User: The target is D,D-heptose 1,7-bisphosphate phosphatase from Candidatus Schekmanbacteria: MEAVFIDRDGVINENLNGDYVKEWKEFKFLPGVLHSLKLLKTNKVKVVVVSNQSGVAKGLMTEKQLSNVSRYFVKKVKDCGGNIEAIYYCVHNVGENCDCRKPKPGLLLKASKELGIDLNKTYIVGDYISDIEAGVTAGSKTILVRTGRGKETISKRDEWTVEPDYIVSDLSEAVEIIIKSKLKS

The starting design is a 66-residue minibinder: QDEETIEIYLEKDENGKYVLVFDEDGIKIVIVPGLKDEDEAIKRLKKFAEEFEKDNGSMKIIIIIR

The two are predicted to dock like this:
Amino acid sequence: MEAVFIDRDGVINENLNGDYVKEWKEFKFLPGVLHSLKLLKTNKVKVVVVSNQSGVAKGLMTEKQLSNVSRYFVKKVKDCGGNIEAIYYCVHNVGENCDCRKPKPGLLLKASKELGIDLNKTYIVGDYISDIEAGVTAGSKTILVRTGRGKETISKRDEWTVEPDYIVSDLSEAVEIIIKSKLKS
Amino acid sequence: QDEETIEIYLEKDENGKYVLVFDEDGIKIVIVPGLKDEDEAIKRLKKFAEEFEKDNGSMKIIIIIR
Repeated sequence: MEAVFIDRDGVINENLNGDYVKEWKEFKFLPGVLHSLKLLKTNKVKVVVVSNQSGVAKGLMTEKQLSNVSRYFVKKVKDCGGNIEAIYYCVHNVGENCDCRKPKPGLLLKASKELGIDLNKTYIVGDYISDIEAGVTAGSKTILVRTGRGKETISKRDEWTVEPDYIVSDLSEAVEIIIKSKLKS
Repeated sequence: QDEETIEIYLEKDENGKYVLVFDEDGIKIVIVPGLKDEDEAIKRLKKFAEEFEKDNGSMKIIIIIR
């Protein structure tokens, strides 16, 4: 596997109930995430963060605030021995008919082209069905985590139009799967 | 905190839409507003630059259209 696309909220950091992370003090890594990202770097798997951030379109945060939160979290990941290759944000609201907001695959497609990543050799990890839909459309293997909104997502399984390839507890378990596939087990 | 140089630029993607790119020492953050209008994309960049300057006091802005 060449790379993993990882949703931010609910996979890397704690969701704020009904709110957006607007500054570094609100960004709290979920347990085991920093170690998991270190393992991905050690095993030469590129990490690309892909996230819908409609708080910008809603006027609840600025692009500057979004960039500052991102600089903070990337620095923490690097300090702990991991790496983030790039971060891609869609800042549209649902009603803006953009090409990038998940479940559309636009962020994955853009990252693939810009970073030279073969989408058929990737995973996407998310806590919401739109992450899974984007991955299926893009040709990535898909992992749904139970952190964040994952349990809610699973409770609505009757509404799914796609199935994730794996359903796991958290990013740590997802990373175990990804690393095993890299080793061609 | 040390004075930092951050490169902020516009890129035009293959679909003719503009994105904002933040590059700080190899850390690439791509914000996709999906704007087709260059004047609107430049307004978005200027608004961001003004907000960033307010908080940090200095910034290097490079506009690149690809």

How does it sit?

Reply: Its third strand, through Lys28, Val30 and Val32, pairs backbone to backbone with target Ile87 and Tyr89. Its helix lies against target Glu63 and Lys64. Every structure and outcome here reflects a computed view of the interface, not a measurement.

User: True or false: changing binder phenylalanine 48 to tyrosine would favor binding.

Reply: True, as predicted. This helix residue still rests against target Glu63 and Lys64, and its new hydroxyl hydrogen-bonds to target Ser67, which plausibly explains the gain. This candidate becomes the working design.

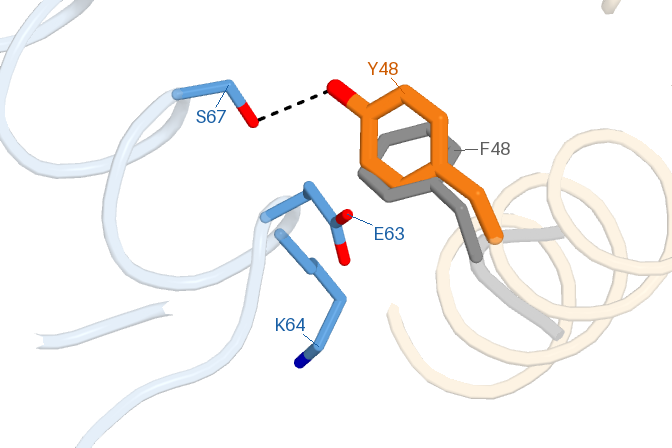
Phenylalanine 48 to tyrosine, with the old side chain gray, the new one orange, and target Glu63, Lys64 and Ser67 blue. These views use one predicted model apiece and draw its polar contacts as dashes; the text follows the consensus of the predictions, so the two can differ.

User: Does changing lysine 28 to arginine and phenylalanine 52 to methionine undermine the working design?

Reply: Yes, predicted binding suffers, so neither is kept. Binder Lys28 has a salt bridge to target Glu114, and binder Phe52 touches target Lys64. The candidate cannot be placed reliably, so no new contacts explain the loss.

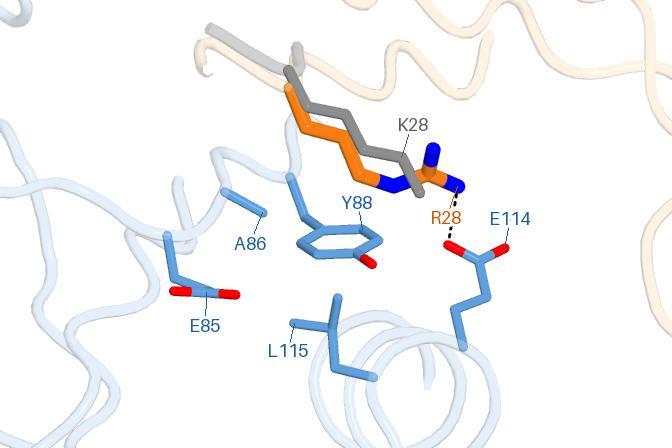
Lysine 28 to arginine near target Ala86, Tyr88 and Glu114.

User: Would changing phenylalanine 22 to leucine, proline 33 to leucine and arginine 44 to lysine give me a better binder?

Reply: Yes, a better one by prediction, and all three carry forward. In a binder loop, Leu33 keeps the backbone bond to target His92 and adds contact with target Glu63. Binder Leu22 still meets target Arg71, and binder Lys44 preserves the Glu63 salt bridge. No single replacement can take the credit.

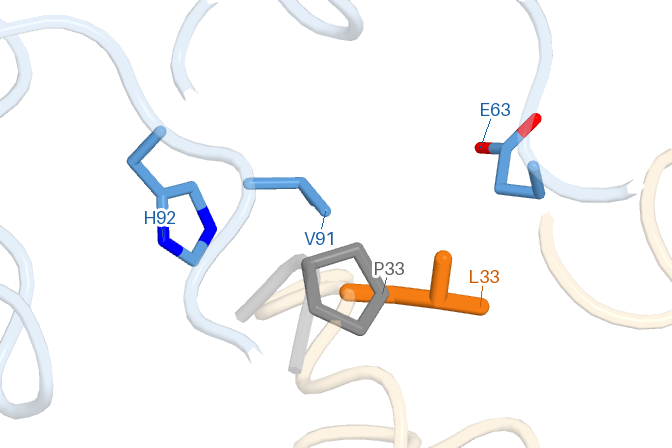
Proline 33 to leucine beside target Glu63, Val91 and His92.

User: Would glutamate 14 to leucine with phenylalanine 52 to isoleucine tighten or loosen the grip?

Reply: Neither, the predictions suggest, so the working design stands. Binder loop residue 14 loses its salt bridge to target Lys113, and binder Ile52 touches target Lys64 but no longer Arg71. New polar links from binder Glu11 to target Lys110 and binder Asn56 to target Arg71 may compensate.

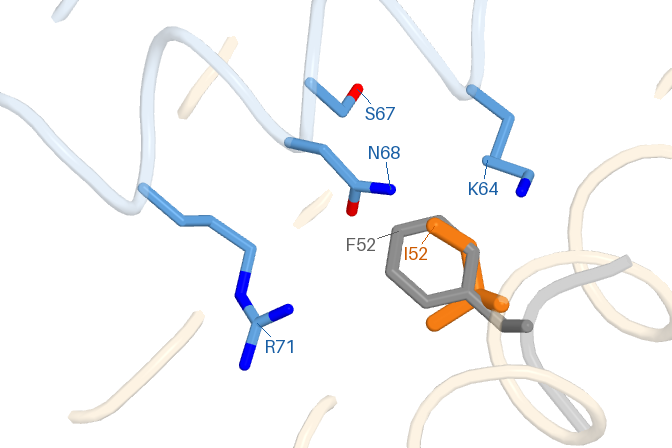
Phenylalanine 52 to isoleucine near target Lys64 and Arg71.

User: Which way does binding move with lysine 28 to glutamine and lysine 44 to aspartate?

Reply: Downward, as modelled, and the pair is dropped. Binder Gln28 keeps the strand pairing, but Asp44 on the helix faces target Glu63 with a like charge where there was a salt bridge. Repulsion is a likely cause, though it is not isolated.

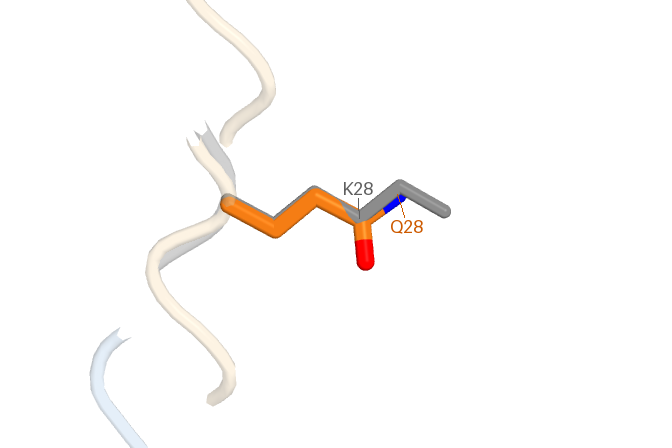
Lysine 28 to glutamine, with no target residue close enough to draw.

User: Tell me whether isoleucine 29 to lysine with lysine 44 to arginine raises, lowers or preserves binding.

Reply: It lowers predicted binding sharply, and neither is kept. In the working design, Ile29 nestles among target Ser70, Arg71, Ile87 and Tyr89, while binder Lys44 pairs with target Glu63. The candidate has no dependable placement, but a positive charge in that partly nonpolar patch, beside an arginine, is plausibly costly.

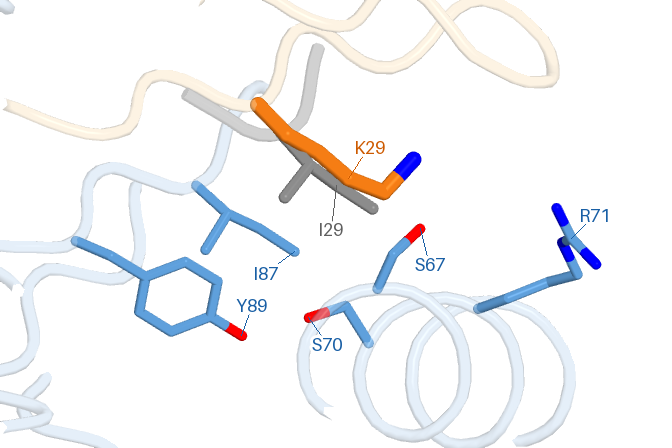
Isoleucine 29 to lysine among target Ser70, Arg71, Ile87 and Tyr89.

User: True or false: valine 19 to glutamine with lysine 28 to arginine would favor binding.

Reply: True in the predictions, and both join the working design. Where valine only touches target Lys110, Gln19 on the binder's second strand hydrogen-bonds to both Lys110 and Glu114. Binder Arg28 keeps its backbone pairing and regains contact with target Ala86 and a salt bridge to Glu114. Together they appear to suit this charged patch.

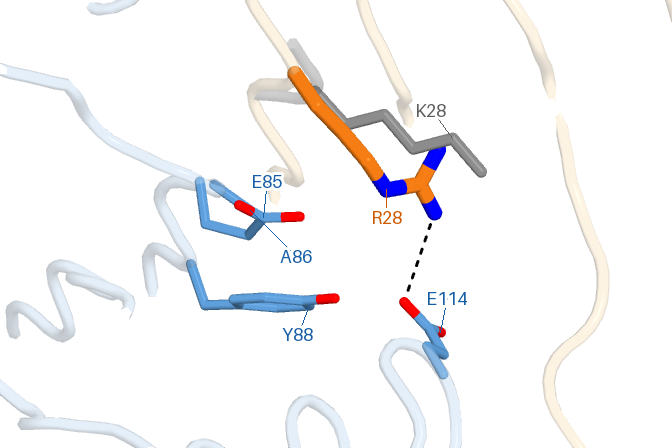
Lysine 28 to arginine beside target Ala86, Tyr88 and Glu114.

User: Does glutamine 19 to tyrosine with arginine 28 to leucine undermine what the working design does well?

Reply: Yes, it is expected to weaken binding, so both are discarded. Binder Tyr19 still hydrogen-bonds to target Glu114 but only leans on Lys110. Binder Leu28 retains just the backbone pairing. The thinner polar network probably accounts for the decline.

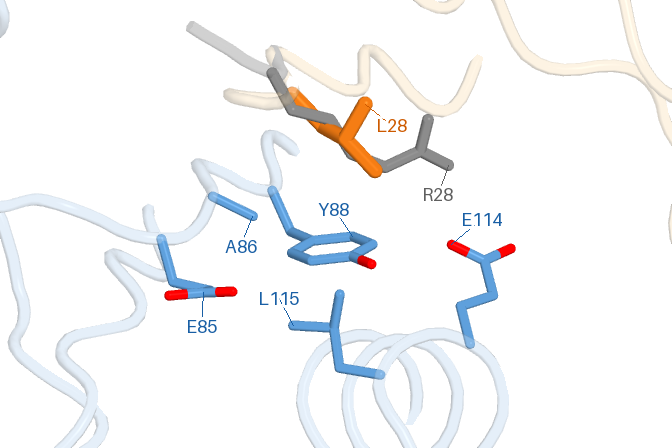
Arginine 28 to leucine near target Ala86, Tyr88 and Glu114.

User: Would ordering phenylalanine 52 to methionine with glutamate 53 to isoleucine get me a better binder?

Reply: Yes, a better predicted binder, and it becomes the working design. On the binder helix, Met52 keeps target Lys64 and Arg71 but loses Ser67, while binder position 53 has no consistent contact before or after. The contacts do not explain the gain. Arg28 and Met52 fare poorly together in an earlier candidate, so the surrounding sequence seems to matter.

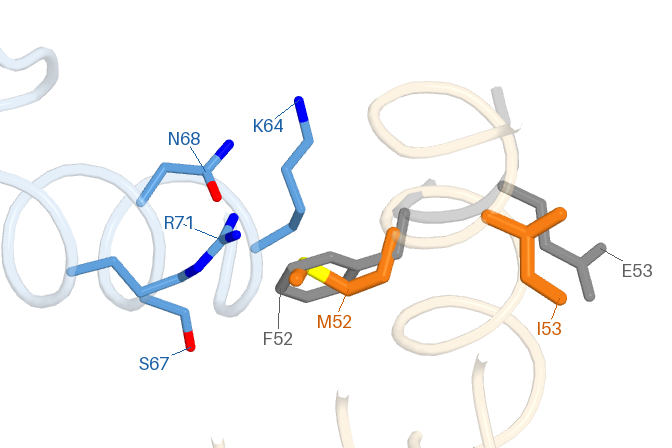
Phenylalanine 52 to methionine and glutamate 53 to isoleucine, with target Lys64, Ser67 and Arg71.

User: Would valine 32 to proline with aspartate 55 to serine tighten or loosen the hold?

Reply: Loosen it greatly, by prediction, so neither stays. Proline has no backbone amide hydrogen, and binder Pro32 loses the strand bond to target Tyr89 despite touching Cys100, Leu107 and Lys110. Binder Ser55 gives up a salt bridge to target Lys64 and a hydrogen bond to Asn68. Either loss could matter.

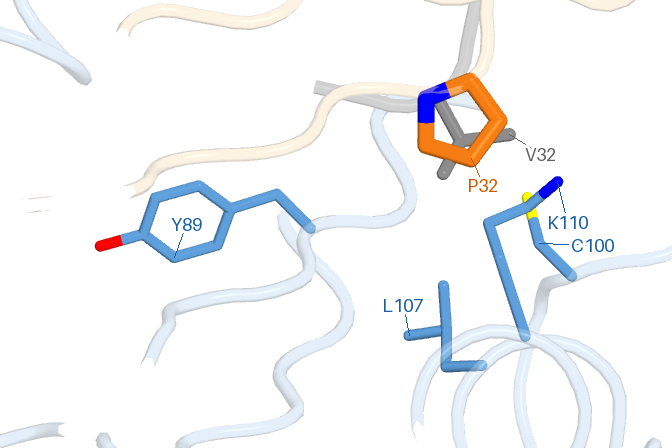
Valine 32 to proline beside target Tyr89, Cys100, Leu107 and Lys110.

User: Where does binding go with leucine 20 to isoleucine and lysine 44 to arginine?

Reply: Downward in the predictions, leaving the working design unchanged. Binder Leu20 reaches target Glu63 from the second strand, whereas Ile20 makes no lasting contact. Binder Arg44 keeps the Glu63 salt bridge. Lost packing may be responsible, but the replacements are not separated.

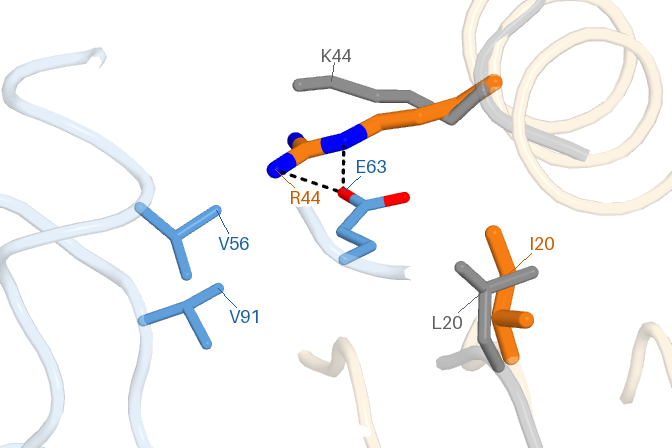
Lysine 44 to arginine and leucine 20 to isoleucine, with target Val56, Glu63 and Val91.

User: Say whether leucine 22 to tyrosine, glycine 26 to lysine and valine 32 to serine together raise, lower or preserve binding.

Reply: They lower computed binding steeply, and none is kept. Binder Tyr22 adds a hydrogen bond to target Arg71, but binder Glu24 and Asn56 lose their links to it. Binder Lys26 retains the loop's backbone bond to target Lys78. Binder Ser32 stays paired but loses target Lys110. Both the disturbance around Arg71 and reduced nonpolar packing may contribute.

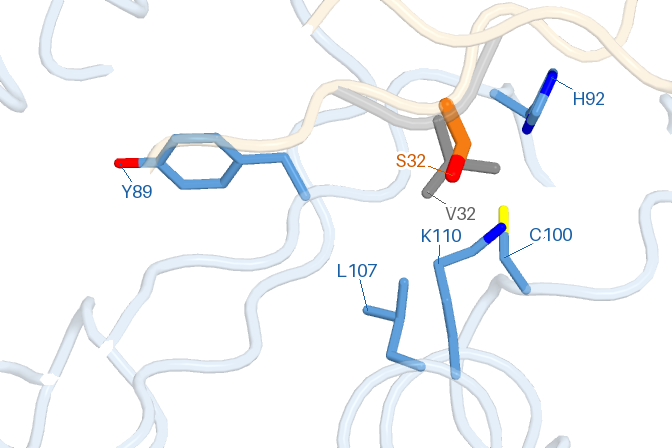
Valine 32 to serine near target Tyr89, Cys100 and Lys110.

User: True or false: glycine 57 to proline would favor binding.

Reply: False; predicted binding is about the same, so glycine stays. Neither residue engages the target consistently from this binder loop. Binder Ile27 loses contact with target Lys75 at no evident cost.

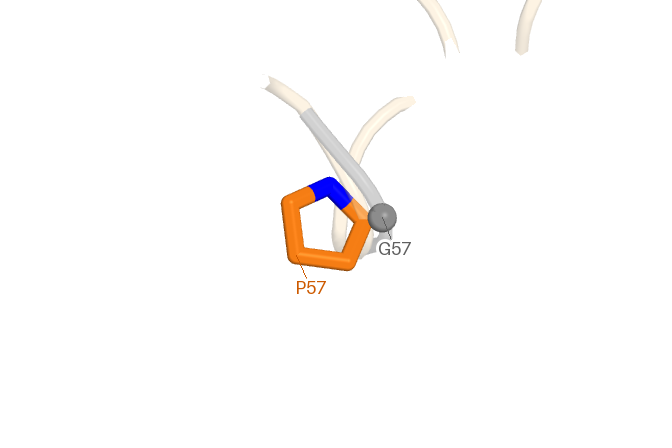
Glycine 57 to proline, with no target residue near enough to show.

User: Does glutamine 19 to leucine with glutamate 24 to tyrosine undermine the working design?

Reply: Yes, severely, as modelled, and both are dropped. Binder Leu19 touches target Lys110 but cannot make glutamine's hydrogen bonds. On the same strand, Tyr24 rests against target Arg71, forfeiting salt bridges to Arg71 and Lys75. Packing seems a poor substitute for polar partners here.

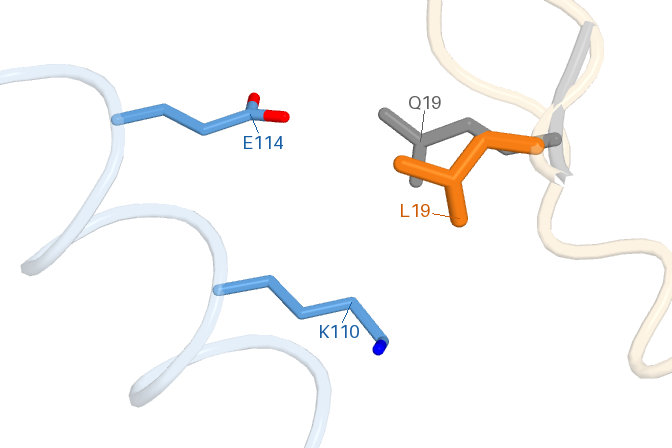
Glutamine 19 to leucine beside target Lys110 and Glu114.

User: Would ordering glutamine 19 to leucine with isoleucine 27 to valine give me a better binder?

Reply: No, a worse one is predicted, so the working design stands. Binder Leu19 again loses the hydrogen bonds to target Lys110 and Glu114. On the binder's third strand, Val27 keeps target Val74 and trades Lys75 for Ile84 and Ala86. Both candidates containing Leu19 decline, which suggests glutamine matters, although neither isolates it.

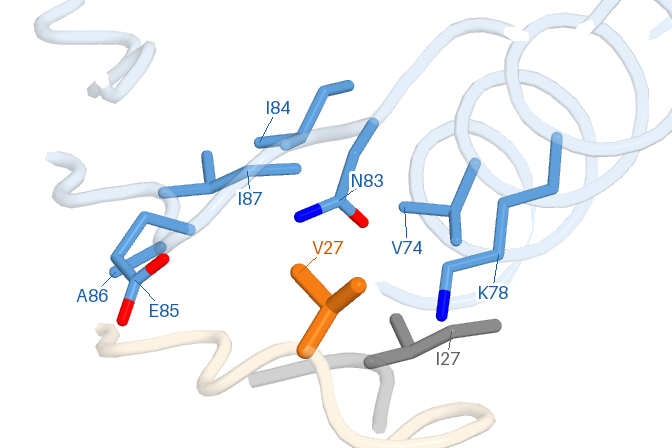
Isoleucine 27 to valine near target Val74, Ile84 and Ala86.

User: Which design is best overall?

Reply: The working design, predicted to bind far better than the start: QDEETIEIYLEKDENGKYQLVLDEDGIRIVIVLGLKDEDEAIKKLKKYAEEMIKDNGSMKIIIIIR

It carries valine 19 to glutamine, phenylalanine 22 to leucine, lysine 28 to arginine, proline 33 to leucine, arginine 44 to lysine, phenylalanine 48 to tyrosine, phenylalanine 52 to methionine and glutamate 53 to isoleucine. Its interface is modelled with confidence.

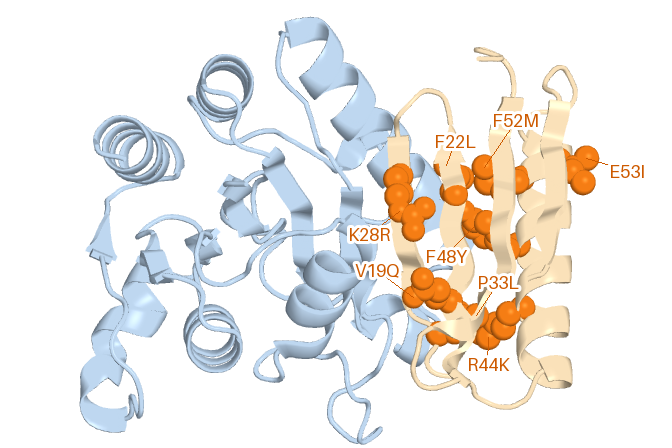
The final complex, with the target pale blue, the binder pale orange and the changed side chains as orange spheres.

User: What does this target want from a binder?

Reply: The predictions favor a strand paired with target Ile87 and Tyr89, with nonpolar side chains at binder positions 27 and 29 through 32. Around it they favor polar partners: binder Gln19 and Arg28 for the target's Lys110 and Glu114 patch, binder Glu24 for target Arg71 and Lys75, binder Lys44 for target Glu63, and binder Asp55 for target Lys64. Binder Tyr48, which bonds to target Ser67, is the only gain traced to one replacement.

The cautions come from combined replacements and are less certain. The predictions disfavor a positive charge at binder position 29, proline or serine at 32, an acid at 44, and hydrophobic side chains in place of the polar ones at 19, 24 and 28.